# Reshaping an Antibody Interface on a Methanobacterial Dehydratase

The surface covered by this binder is a mixed one. At its center is the target's last helix, where Leu87 and Leu90 sit near Lys91 and Lys94. The chain then ends in Phe96 and Glu97, an oily ring beside an acid. Around this lie a helix and loop running from Asn15 to Asn21, including the acidic Asp20, and a short stretch at Glu35 and Phe36. The target is a putative pterin-4-alpha-carbinolamine dehydratase from Methanobacteriaceae.

Target sequence: MSLPQLLSQKEIEQNSSQLDNWSVLENRYLVSVFEFPDFVNALEFTVKVGLVAEEMQHHPEINLSWGKVALEITTDDMGGLTELDFLFALKVNKLFE

The binder is an antibody Fv. H: marks its heavy chain and L: its light chain; residues without a prefix belong to the target. Numbering runs sequentially along each chain.

Starting binder: VH: EVQLQQSGAELVKPGASVKLSCTASGFTITTRSIHWVKQRPEQGLEWIGRIRLRLNSIKYDPKFQGKATITADTSSNSAYLQLSSLTSEDTAVYYCSRGNVLYDEDYWGQGTLVTVSA VL: DIQMTQSPSSLSASLGGKVTITCKASQDIYNELAWYQHKPGKGPRLLIHYADKLQPGIPSRFSGSGSGRDYSFSISNLEPEDIATYYCLQDYYTSTFGGGTKLEIK

Backbone model:
């Protein structure tokens, strides 16, 4: 798999406008918070997110707490956002299809 | 048992509007997306849009922006497709379907025929 | 918006044979592609998702492959029940059907 390329400001804006439920932070991170009725539902979601990350070999920071999962992703090797970050966010959203 | 029950056939005049319904049973529409698809004879399938209530998101194919409006009512567990400014090009069968998560079974409504005739 | 070019628009093949249908996307869609079967008087039926994942209950003679912009769908050991129109659907941010392929069996 070839290395992803750093997205331009315009490309970030274009992808962000199409992506539901995620915010761009500092032109460097994609962040989102998912809420659940209890800890068990949040944990189950966390496991599914982890499987997406492993399939892609691209991993977020995951913060799991009672009824809440906060996600943050970036492409550290490139120092910013790439297509892989947006693809990850899209796949996480599709866990709710 | 998961089912999507659609409203009955419509015969409408050009220029009018119509609102089609899709009522879910066996699941709650707040947990899954609902998609709308147009089918015209000899012209194939066209994706109109979807509503994903869990993420407070509605998306449309650009060809249907301004033509179609997708809404939902959680109290009736129903999604709706409103078509405005009807023309003969809107004569079609309209399907609702549930979004597919991982390897879930595929669920579609029975379809609603809309006929636009002067 | 993403456009899908599906080829061919129609096919005729013999029982027991094999057919292949292709879809090309106007941009990379990262395997967010499904294949549907549609018969007159019925709703569409999902056969394959994520380019190559067979849906539960779908016979293994149906298969999909591809990546990037280029995707293929094949039916081997054709049976009379396979007479239908087949569609690809891209599902990246929004969705777009291909133009469809009408399959007839001689």
């Amino acid at each position: 798999m070839s290395l992803p390329q750093l997205l331009s400001q315009k490309e970030i804006e274009q992808n962000s406008s199409q992506l539901d439920n995620w915010s761009v932070l500092e032109n460097r991170y994609l962040v989102s918070v998912f809420e659940f009725p209890d800890f068990v539902n949040a944990l189950e979601f966390t496991v599914k997110v982890g499987l997406v990350a492993e399939e892609m070999q691209h991993h977020p920071e995951i913060n799991l707490s009672w009824g809440k999962v906060a996600l943050e992703i970036t492409t550290d090797d490139m120092g910013g956002l790439t297509e892989l970050d947006f693809l990850f966010a899209l796949k996480v959203n599709k866990l709710f299809e | 048992e998961v089912q999507l029950q659609q409203s009955g056939a419509e015969l409408v005049k050009p220029g009018a509007s119509v609102k089609l319904s899709c009522t879910a049973s066996g699941f709650t529409i707040t947990t899954r997306s609902i998609h709308w698809v147009k089918q015209r004879p000899e012209q194939g399938l066209e994706w109109i849009g979807r509503i994903r209530l869990r993420l407070n998101s509605i998306k449309y194919d650009p060809k249907f922006q301004g033509k179609a409006t997708i809404t939902a009512d959680t109290s009736s567990n129903s999604a709706y497709l409103q078509l405005s400014s009807l023309t003969s090009e809107d004569t079609a069968v309209y399907y609702c379907s549930r979004g597919n998560v991982l390897y879930d079974e595929d669920y579609w409504g029975q379809g609603t025929l809309v006929t636009v005739s002067a | 918006d993403i456009q899908m070019t599906q080829s061919p628009s129609s096919l005729s093949a013999s029982l027991g044979g094999k057919v292949t249908i292709t879809c090309k996307a106007s941009q990379d869609i990262y395997n967010e592609l499904a294949w549907y079967q549609h018969k007159p008087g019925k709703g569409p039926r999902l056969l394959i998702h994520y380019a190559d994942k067979l849906q539960p209950g779908i016979p293994s003679r149906f298969s999909g492959s591809g990546s990037g912009r280029d995707y293929s769908f094949s039916i081997s050991n054709l049976e009379p029940e396979d007479i239908a129109t087949y569609y690809c659907l891209q599902d990246y941010y929004t969705s777009t059907f291909g133009g469809g392929t009408k399959l007839e069996i001689k």

In the starting model, H:Arg50 and H:Lys59 formed salt bridges with Asp20, and H:Arg52 formed one with Glu97. H:Leu55 covered Phe96, while L:Glu32 and L:Asp91 paired with Lys94. All structures, gains, losses and ties described here are computational estimates, not measurements, and whether any of these antibodies truly binds is unknown. Each variant was compared with the parent sequence, meaning the best design so far.

## H:Arg54 to Gly with H:Gly99 to Asn

The binder with H:Arg54 to Gly and H:Gly99 to Asn was predicted to match the parent sequence. In CDR-H2, H:Arg54 had hydrogen-bonded to the backbone of Glu35 and rested on Phe96; glycine, with no side chain, kept only a faint contact with Phe96. In CDR-H3, residue 99 stayed at the fringe of Glu97 either way. The arginine's contacts may have contributed little in this pose. Neither substitution was carried forward.

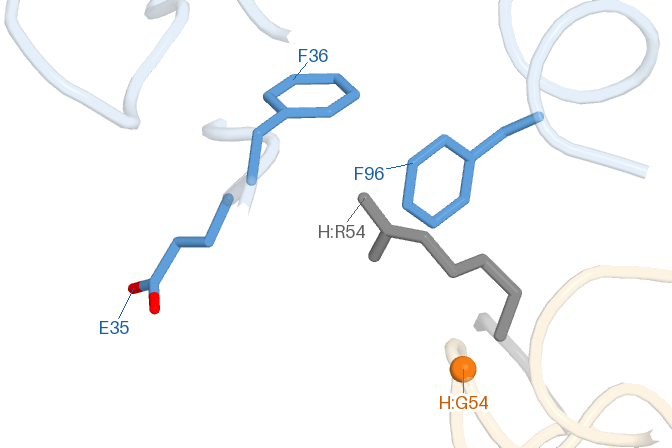
H:Arg54 to Gly, with the old side chain in gray, the new residue in orange and target residues Glu35, Phe36 and Phe96 in blue. These views use one predicted model apiece and draw its polar contacts as dashes; the text follows the consensus of the predictions, so the two can differ.

## H:Arg32 to Lys with H:Leu55 to Met

Predicted affinity for H:Arg32 to Lys with H:Leu55 to Met: improved. In CDR-H1, H:Arg32 had hydrogen-bonded to the backbone of Glu97, whereas lysine only grazed that residue. In CDR-H2, methionine kept the cover over Asn93 and Phe96 but lost Asn21. Nearby, H:Arg54 moved its hydrogen bond to the backbone of Phe96, and H:Asn100 gained one to the backbone of Lys94. Methionine's flexible, nonpolar chain may suit Phe96, but the pair was not separated. Both substitutions entered the parent sequence.

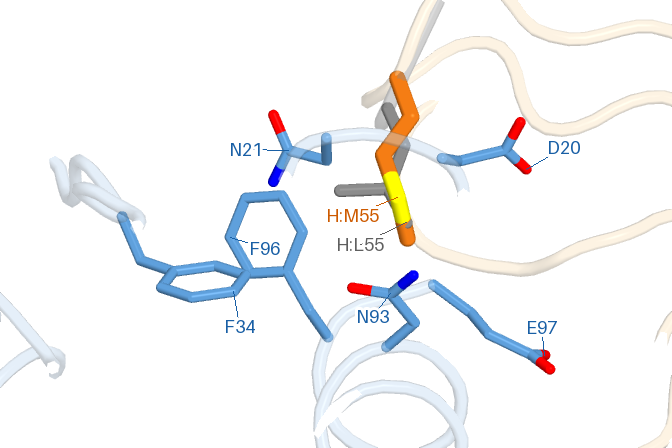
H:Leu55 to Met, shown with target residues Asp20, Asn21, Phe34, Asn93, Phe96 and Glu97.

## L:Glu32 to Leu with L:Tyr93 to Leu

The variant with L:Glu32 to Leu and L:Tyr93 to Leu looked like neither a better nor a worse binder than the parent sequence, by prediction. In CDR-L1, glutamate's salt bridges with Lys91 and Lys94 gave way to leucine lying against Lys94. In CDR-L3, L:Tyr93 lost its hydrogen bond to Asn15 and its contacts with Leu19 and Leu90, keeping only Gln18. The two changes may have offset each other, though this pairing cannot show it. The parent sequence stayed as it was.

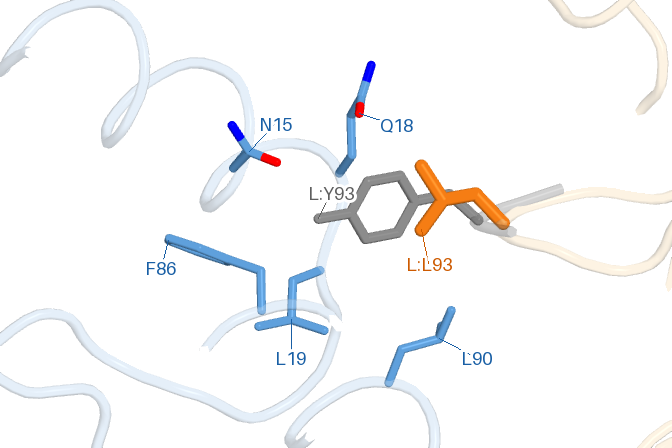
L:Tyr93 to Leu, shown with target residues Asn15, Gln18, Leu19, Phe86 and Leu90.

## H:Arg54 to Pro

The H:Arg54 to Pro variant was predicted to bind the target worse. In the parent sequence, H:Arg54 hydrogen-bonded to the backbone of Phe96 and lay against Phe96 and Glu97. Proline kept only the contact with Phe96. Its short, uncharged side chain could neither make that hydrogen bond nor offer Glu97 a positive charge, which probably explains the loss. Arginine was kept.

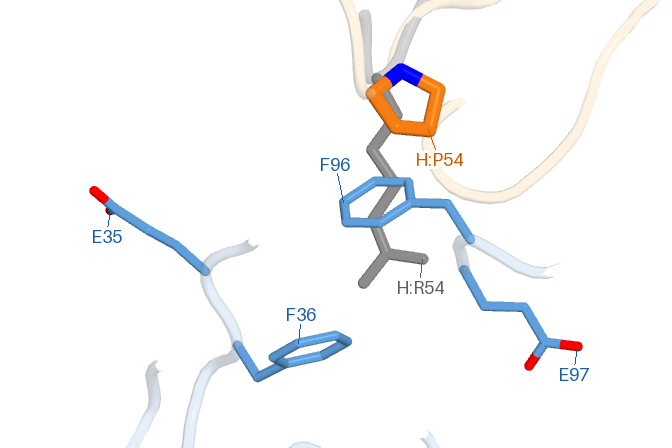
H:Arg54 to Pro, shown with target residues Glu35, Phe36, Phe96 and Glu97.

## H:Ser33 to Arg

The read on H:Ser33 to Arg, from the prediction: probably a loss in affinity. This CDR-H1 serine had hydrogen-bonded to Glu97. Arginine gained a salt bridge with Glu97, but it also brought a positive charge close to Lys94, and H:Arg52 lost its own salt bridge with Glu97. The new arginine may simply have replaced one ion pair with another while adding repulsion. Serine was kept.

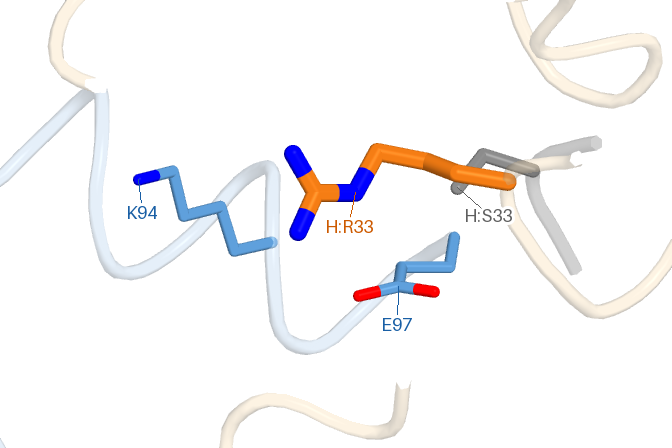
H:Ser33 to Arg, shown with target residues Lys94 and Glu97.

## H:Met55 to Ser

The binder with H:Met55 to Ser was predicted to underperform the parent sequence by a wide margin. Methionine had covered Asn93 and Phe96; serine made only slight contact with Asp20 and Asn21. H:Arg54 also came away from Glu97, and H:Asn100 lost its hydrogen bond to the backbone of Lys94. A small, polar side chain probably left oily Phe96 without a partner. Methionine was kept.

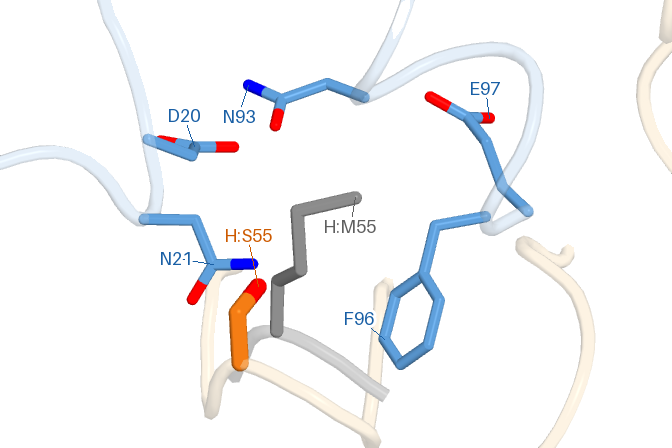
H:Met55 to Ser, shown with target residues Asp20, Asn21, Asn93, Phe96 and Glu97.

## H:Ser57 to Asn with L:Tyr50 to Phe

Predicted affinity for H:Ser57 to Asn with L:Tyr50 to Phe: compromised. In CDR-H2, asparagine preserved serine's hydrogen bond to Asp20. In CDR-L2, phenylalanine still lay against Lys91 and added Glu55. The direct contacts therefore do not explain the decline, although H:Arg52 lost a salt bridge with Asp20 nearby. Neither substitution can be blamed individually, and neither was carried forward.

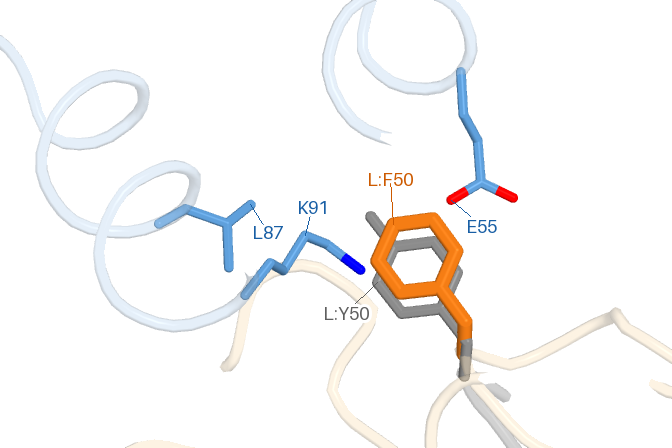
L:Tyr50 to Phe, shown with target residues Glu55, Leu87 and Lys91.

## H:Leu102 to Ile

The H:Leu102 to Ile variant looked like neither a better nor a worse binder than the parent sequence, by prediction. This CDR-H3 leucine had lain against Lys91 and Lys94; isoleucine kept only Lys94. The two side chains are equally nonpolar and similar in size, which probably accounts for the tie. Leucine was kept.

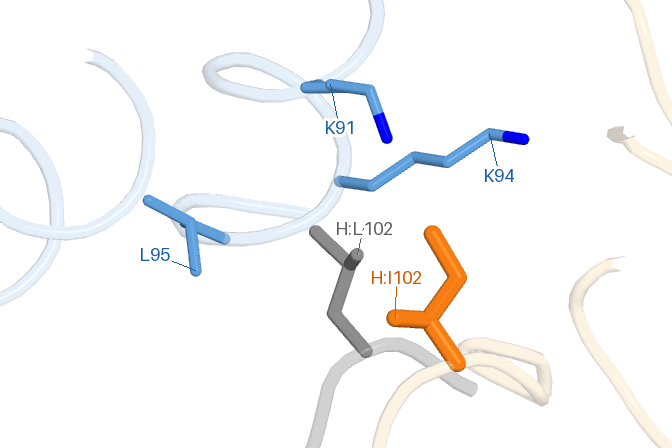
H:Leu102 to Ile, shown with target residues Lys91, Lys94 and Leu95.

## H:Arg50 to Glu with L:Tyr30 to Asp

The variant with H:Arg50 to Glu and L:Tyr30 to Asp was predicted to bind the target far worse. In CDR-H2, H:Arg50 had formed a salt bridge with Asp20; glutamate, carrying the same charge as Asp20, made no steady contact. In CDR-L1, tyrosine had rested on Glu83 and Leu87, while aspartate formed a salt bridge with Lys91. H:Arg52 also lost its salt bridges with Asp20 and Glu97. The charge reversal near Asp20 is a likely contributor, but the pair was not separated. Neither substitution was carried forward.

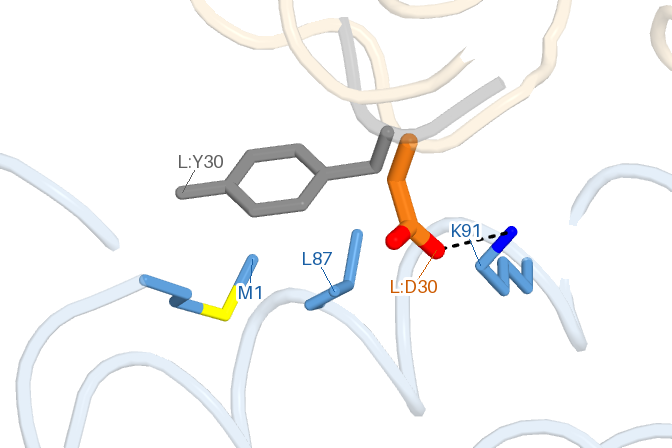
L:Tyr30 to Asp, with the old binder laid onto the new pose, shown with target residues Met1, Leu87 and Lys91.

## L:Lys53 to Glu with L:Tyr92 to Phe

The read on L:Lys53 to Glu with L:Tyr92 to Phe, from the prediction: probably no real difference. In CDR-L2, L:Lys53 had formed a salt bridge with Glu55, and glutamate put like charges near each other instead. In CDR-L3, phenylalanine covered Leu90 just as tyrosine had. The aromatic ring probably matters more there than the hydroxyl, while the Glu55 salt bridge may have been worth little. Neither substitution was carried forward.

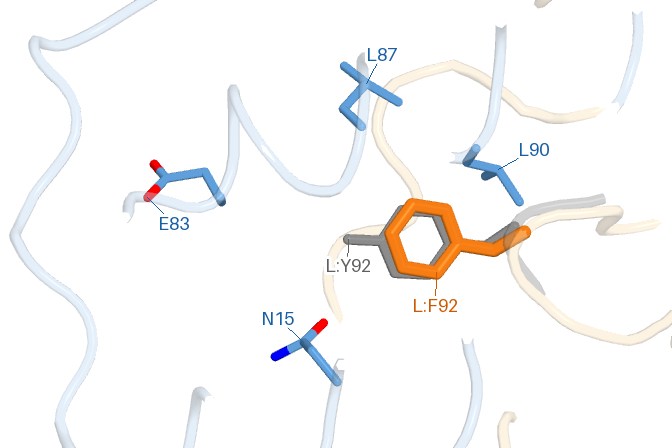
L:Tyr92 to Phe, shown with target residues Asn15, Glu83, Leu87 and Leu90.

## H:Ser33 to Ala with H:Tyr103 to Leu

The binder with H:Ser33 to Ala and H:Tyr103 to Leu was predicted to outbind the parent sequence by a wide margin. In CDR-H1, alanine gave up serine's hydrogen bond to Glu97 but lay against that residue. In CDR-H3, H:Tyr103 had covered Leu95, whereas leucine only brushed Lys94. H:Met55 gained contacts with Asp20 and Glu97. These modest changes do not readily explain so large a gain, nor show which substitution drove it. Both entered the parent sequence.

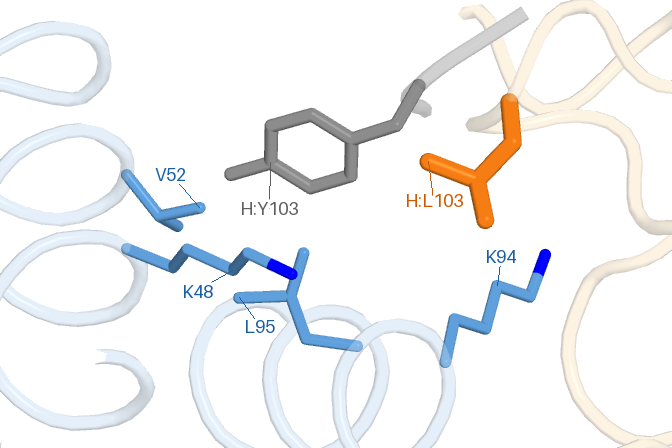
H:Tyr103 to Leu, shown with target residues Lys48, Val52, Lys94 and Leu95.

## H:Met55 to Phe with H:Asn100 to His

Predicted affinity for H:Met55 to Phe with H:Asn100 to His: severely compromised. Phenylalanine still covered Asp20, Asn21, Asn93 and Phe96 and reached Phe34, but lost Glu97. In CDR-H3, H:Asn100 had hydrogen-bonded to Glu97 and to the backbone of Lys94; histidine left only traces of contact with either. Those lost hydrogen bonds probably hurt, though the bulkier ring at position 55 may have contributed. Neither substitution was carried forward.

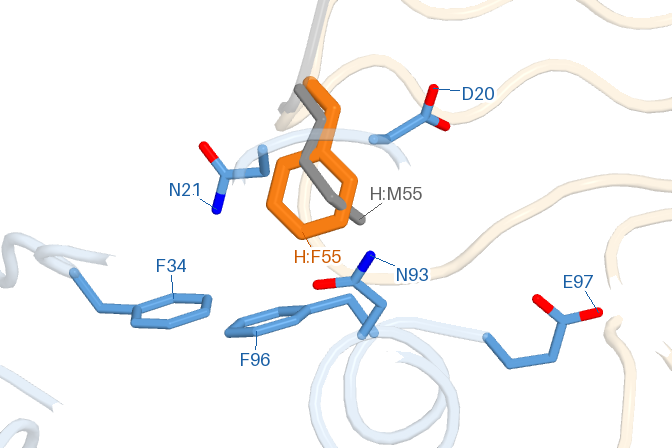
H:Met55 to Phe, shown with target residues Asp20, Asn21, Phe34, Asn93, Phe96 and Glu97.

## H:Thr30 to Ala

The H:Thr30 to Ala variant looked like neither a better nor a worse binder than the parent sequence, by prediction. This CDR-H1 threonine had sat at the edge of the interface, scarcely meeting Glu97, and alanine made no steady contact. With so little there to lose, a tie is unsurprising. Threonine was kept.

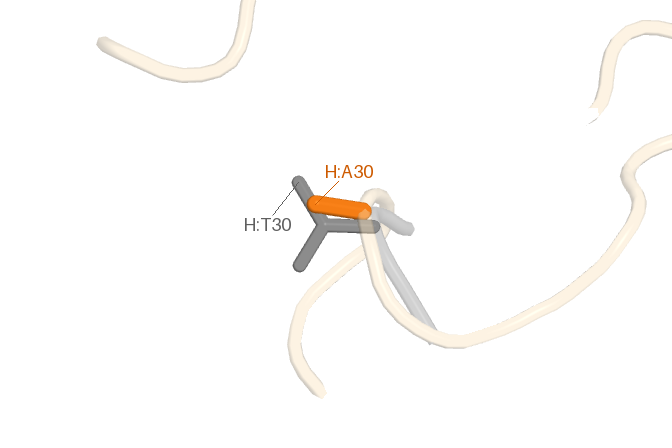
H:Thr30 to Ala, with no target residue close enough to be drawn.

## L:Tyr93 to Leu

The L:Tyr93 to Leu variant was predicted to bind the target worse. Tyrosine had hydrogen-bonded to Asn15 and lain against Gln18, Leu19 and Leu90; leucine held no steady contact. Across the interface, H:Arg50 and H:Arg52 lost their salt bridges with Asp20. Leucine has neither a hydroxyl for hydrogen bonding nor an aromatic ring, so it probably could not replace tyrosine's mixed role. Tyrosine was kept.

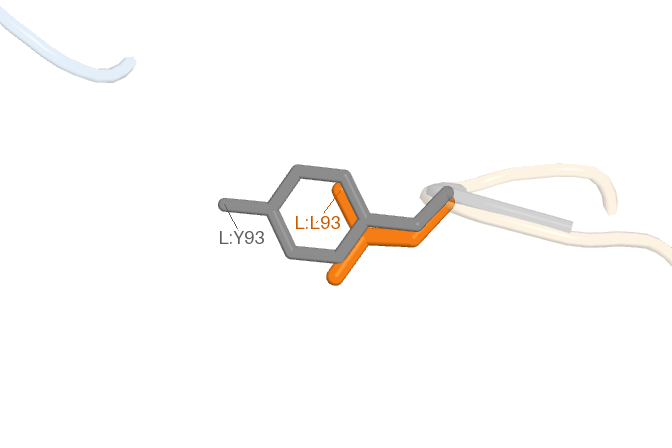
L:Tyr93 to Leu, with the old binder laid onto the new pose and no target residue close enough to be drawn.

## H:Arg54 to Trp with L:Tyr92 to Arg

The read on H:Arg54 to Trp with L:Tyr92 to Arg, from the prediction: probably a large loss in affinity. Tryptophan covered Asn21, Phe34 and Phe96 but lost arginine's hydrogen bond to the backbone of Phe96 and its contact with Glu97. L:Arg92 gained a salt bridge with Glu83 and still met Leu90. Meanwhile, H:Met55 lost Phe96 and Glu97, perhaps crowded out by the bulky tryptophan. The shares of the two substitutions are unknown, and neither was carried forward.

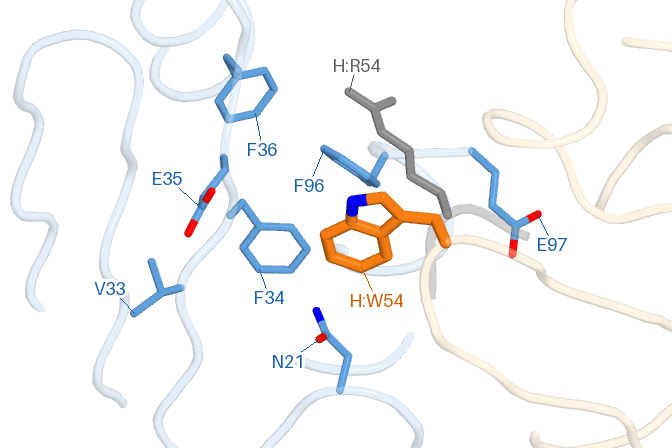
H:Arg54 to Trp, shown with target residues Asn21, Val33, Phe34, Glu35, Phe36, Phe96 and Glu97.

## L:Glu32 to Leu

The binder with L:Glu32 to Leu was predicted to outbind the parent sequence. Glutamate had formed a salt bridge with Lys94 and touched Leu90; leucine lay against Lys94 instead. L:Tyr50 gained a hydrogen bond to Glu55. Since L:Asp91 still offered Lys94 a negative charge, a second acid was probably dispensable. Leucine entered the parent sequence.

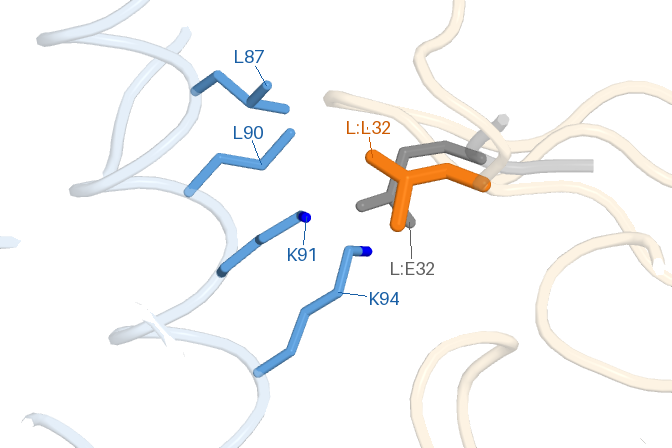
L:Glu32 to Leu, shown with target residues Leu87, Leu90, Lys91 and Lys94.

## The Final Binder

The overall best design was this last parent sequence, carrying H:Arg32 to Lys, H:Ser33 to Ala, H:Leu55 to Met, H:Tyr103 to Leu and L:Glu32 to Leu. It was predicted to bind far better than the starting binder.

Final binder: VH: EVQLQQSGAELVKPGASVKLSCTASGFTITTKAIHWVKQRPEQGLEWIGRIRLRMNSIKYDPKFQGKATITADTSSNSAYLQLSSLTSEDTAVYYCSRGNVLLDEDYWGQGTLVTVSA VL: DIQMTQSPSSLSASLGGKVTITCKASQDIYNLLAWYQHKPGKGPRLLIHYADKLQPGIPSRFSGSGSGRDYSFSISNLEPEDIATYYCLQDYYTSTFGGGTKLEIK

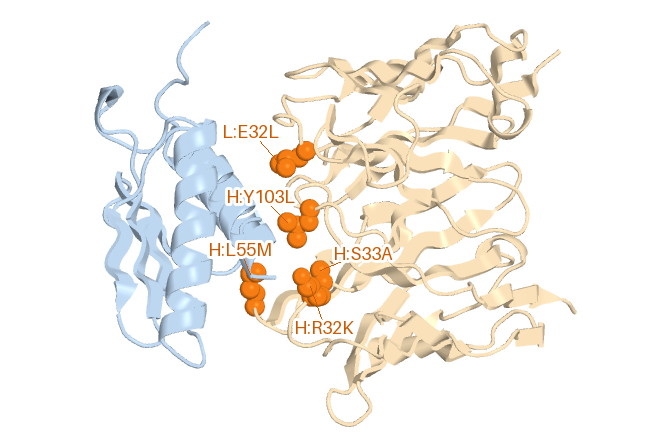
The whole final complex, with the target in pale blue, the binder in pale orange and the side chains that differ from the start as orange spheres.

## What This Target Wants from a Binder

The predictions favor positive charge facing Asp20 and Glu97. H:Arg50, H:Arg52 and H:Lys59 supplied it in the final model, and an acid at position 50 was part of a large predicted loss. More positive charge was not always better: arginine at H:33, near Lys94, was unfavorable, while alanine there came with a large gain shared with H:Tyr103 to Leu.

Around Phe96, the predictions favor a flexible, nonpolar side chain at H:55. Serine was clearly poor there; phenylalanine also fared badly, but only alongside the loss of H:Asn100. That asparagine, with its hydrogen bonds to Glu97 and the Lys94 backbone, looks worth keeping. So does H:Arg54: glycine was tolerated in the starting background, but proline was worse later, and tryptophan was part of a large loss.

On the light chain, the predictions favor tyrosine at L:93, where it can both hydrogen-bond to Asn15 and cover Leu19 and Leu90. An aromatic residue at L:92 suits Leu90, and leucine at L:32 works beside Lys94 while L:Asp91 supplies the negative charge. Things to avoid are acids facing Asp20, small polar residues over Phe96 and, more tentatively, bulky aromatics at H:54 and H:55.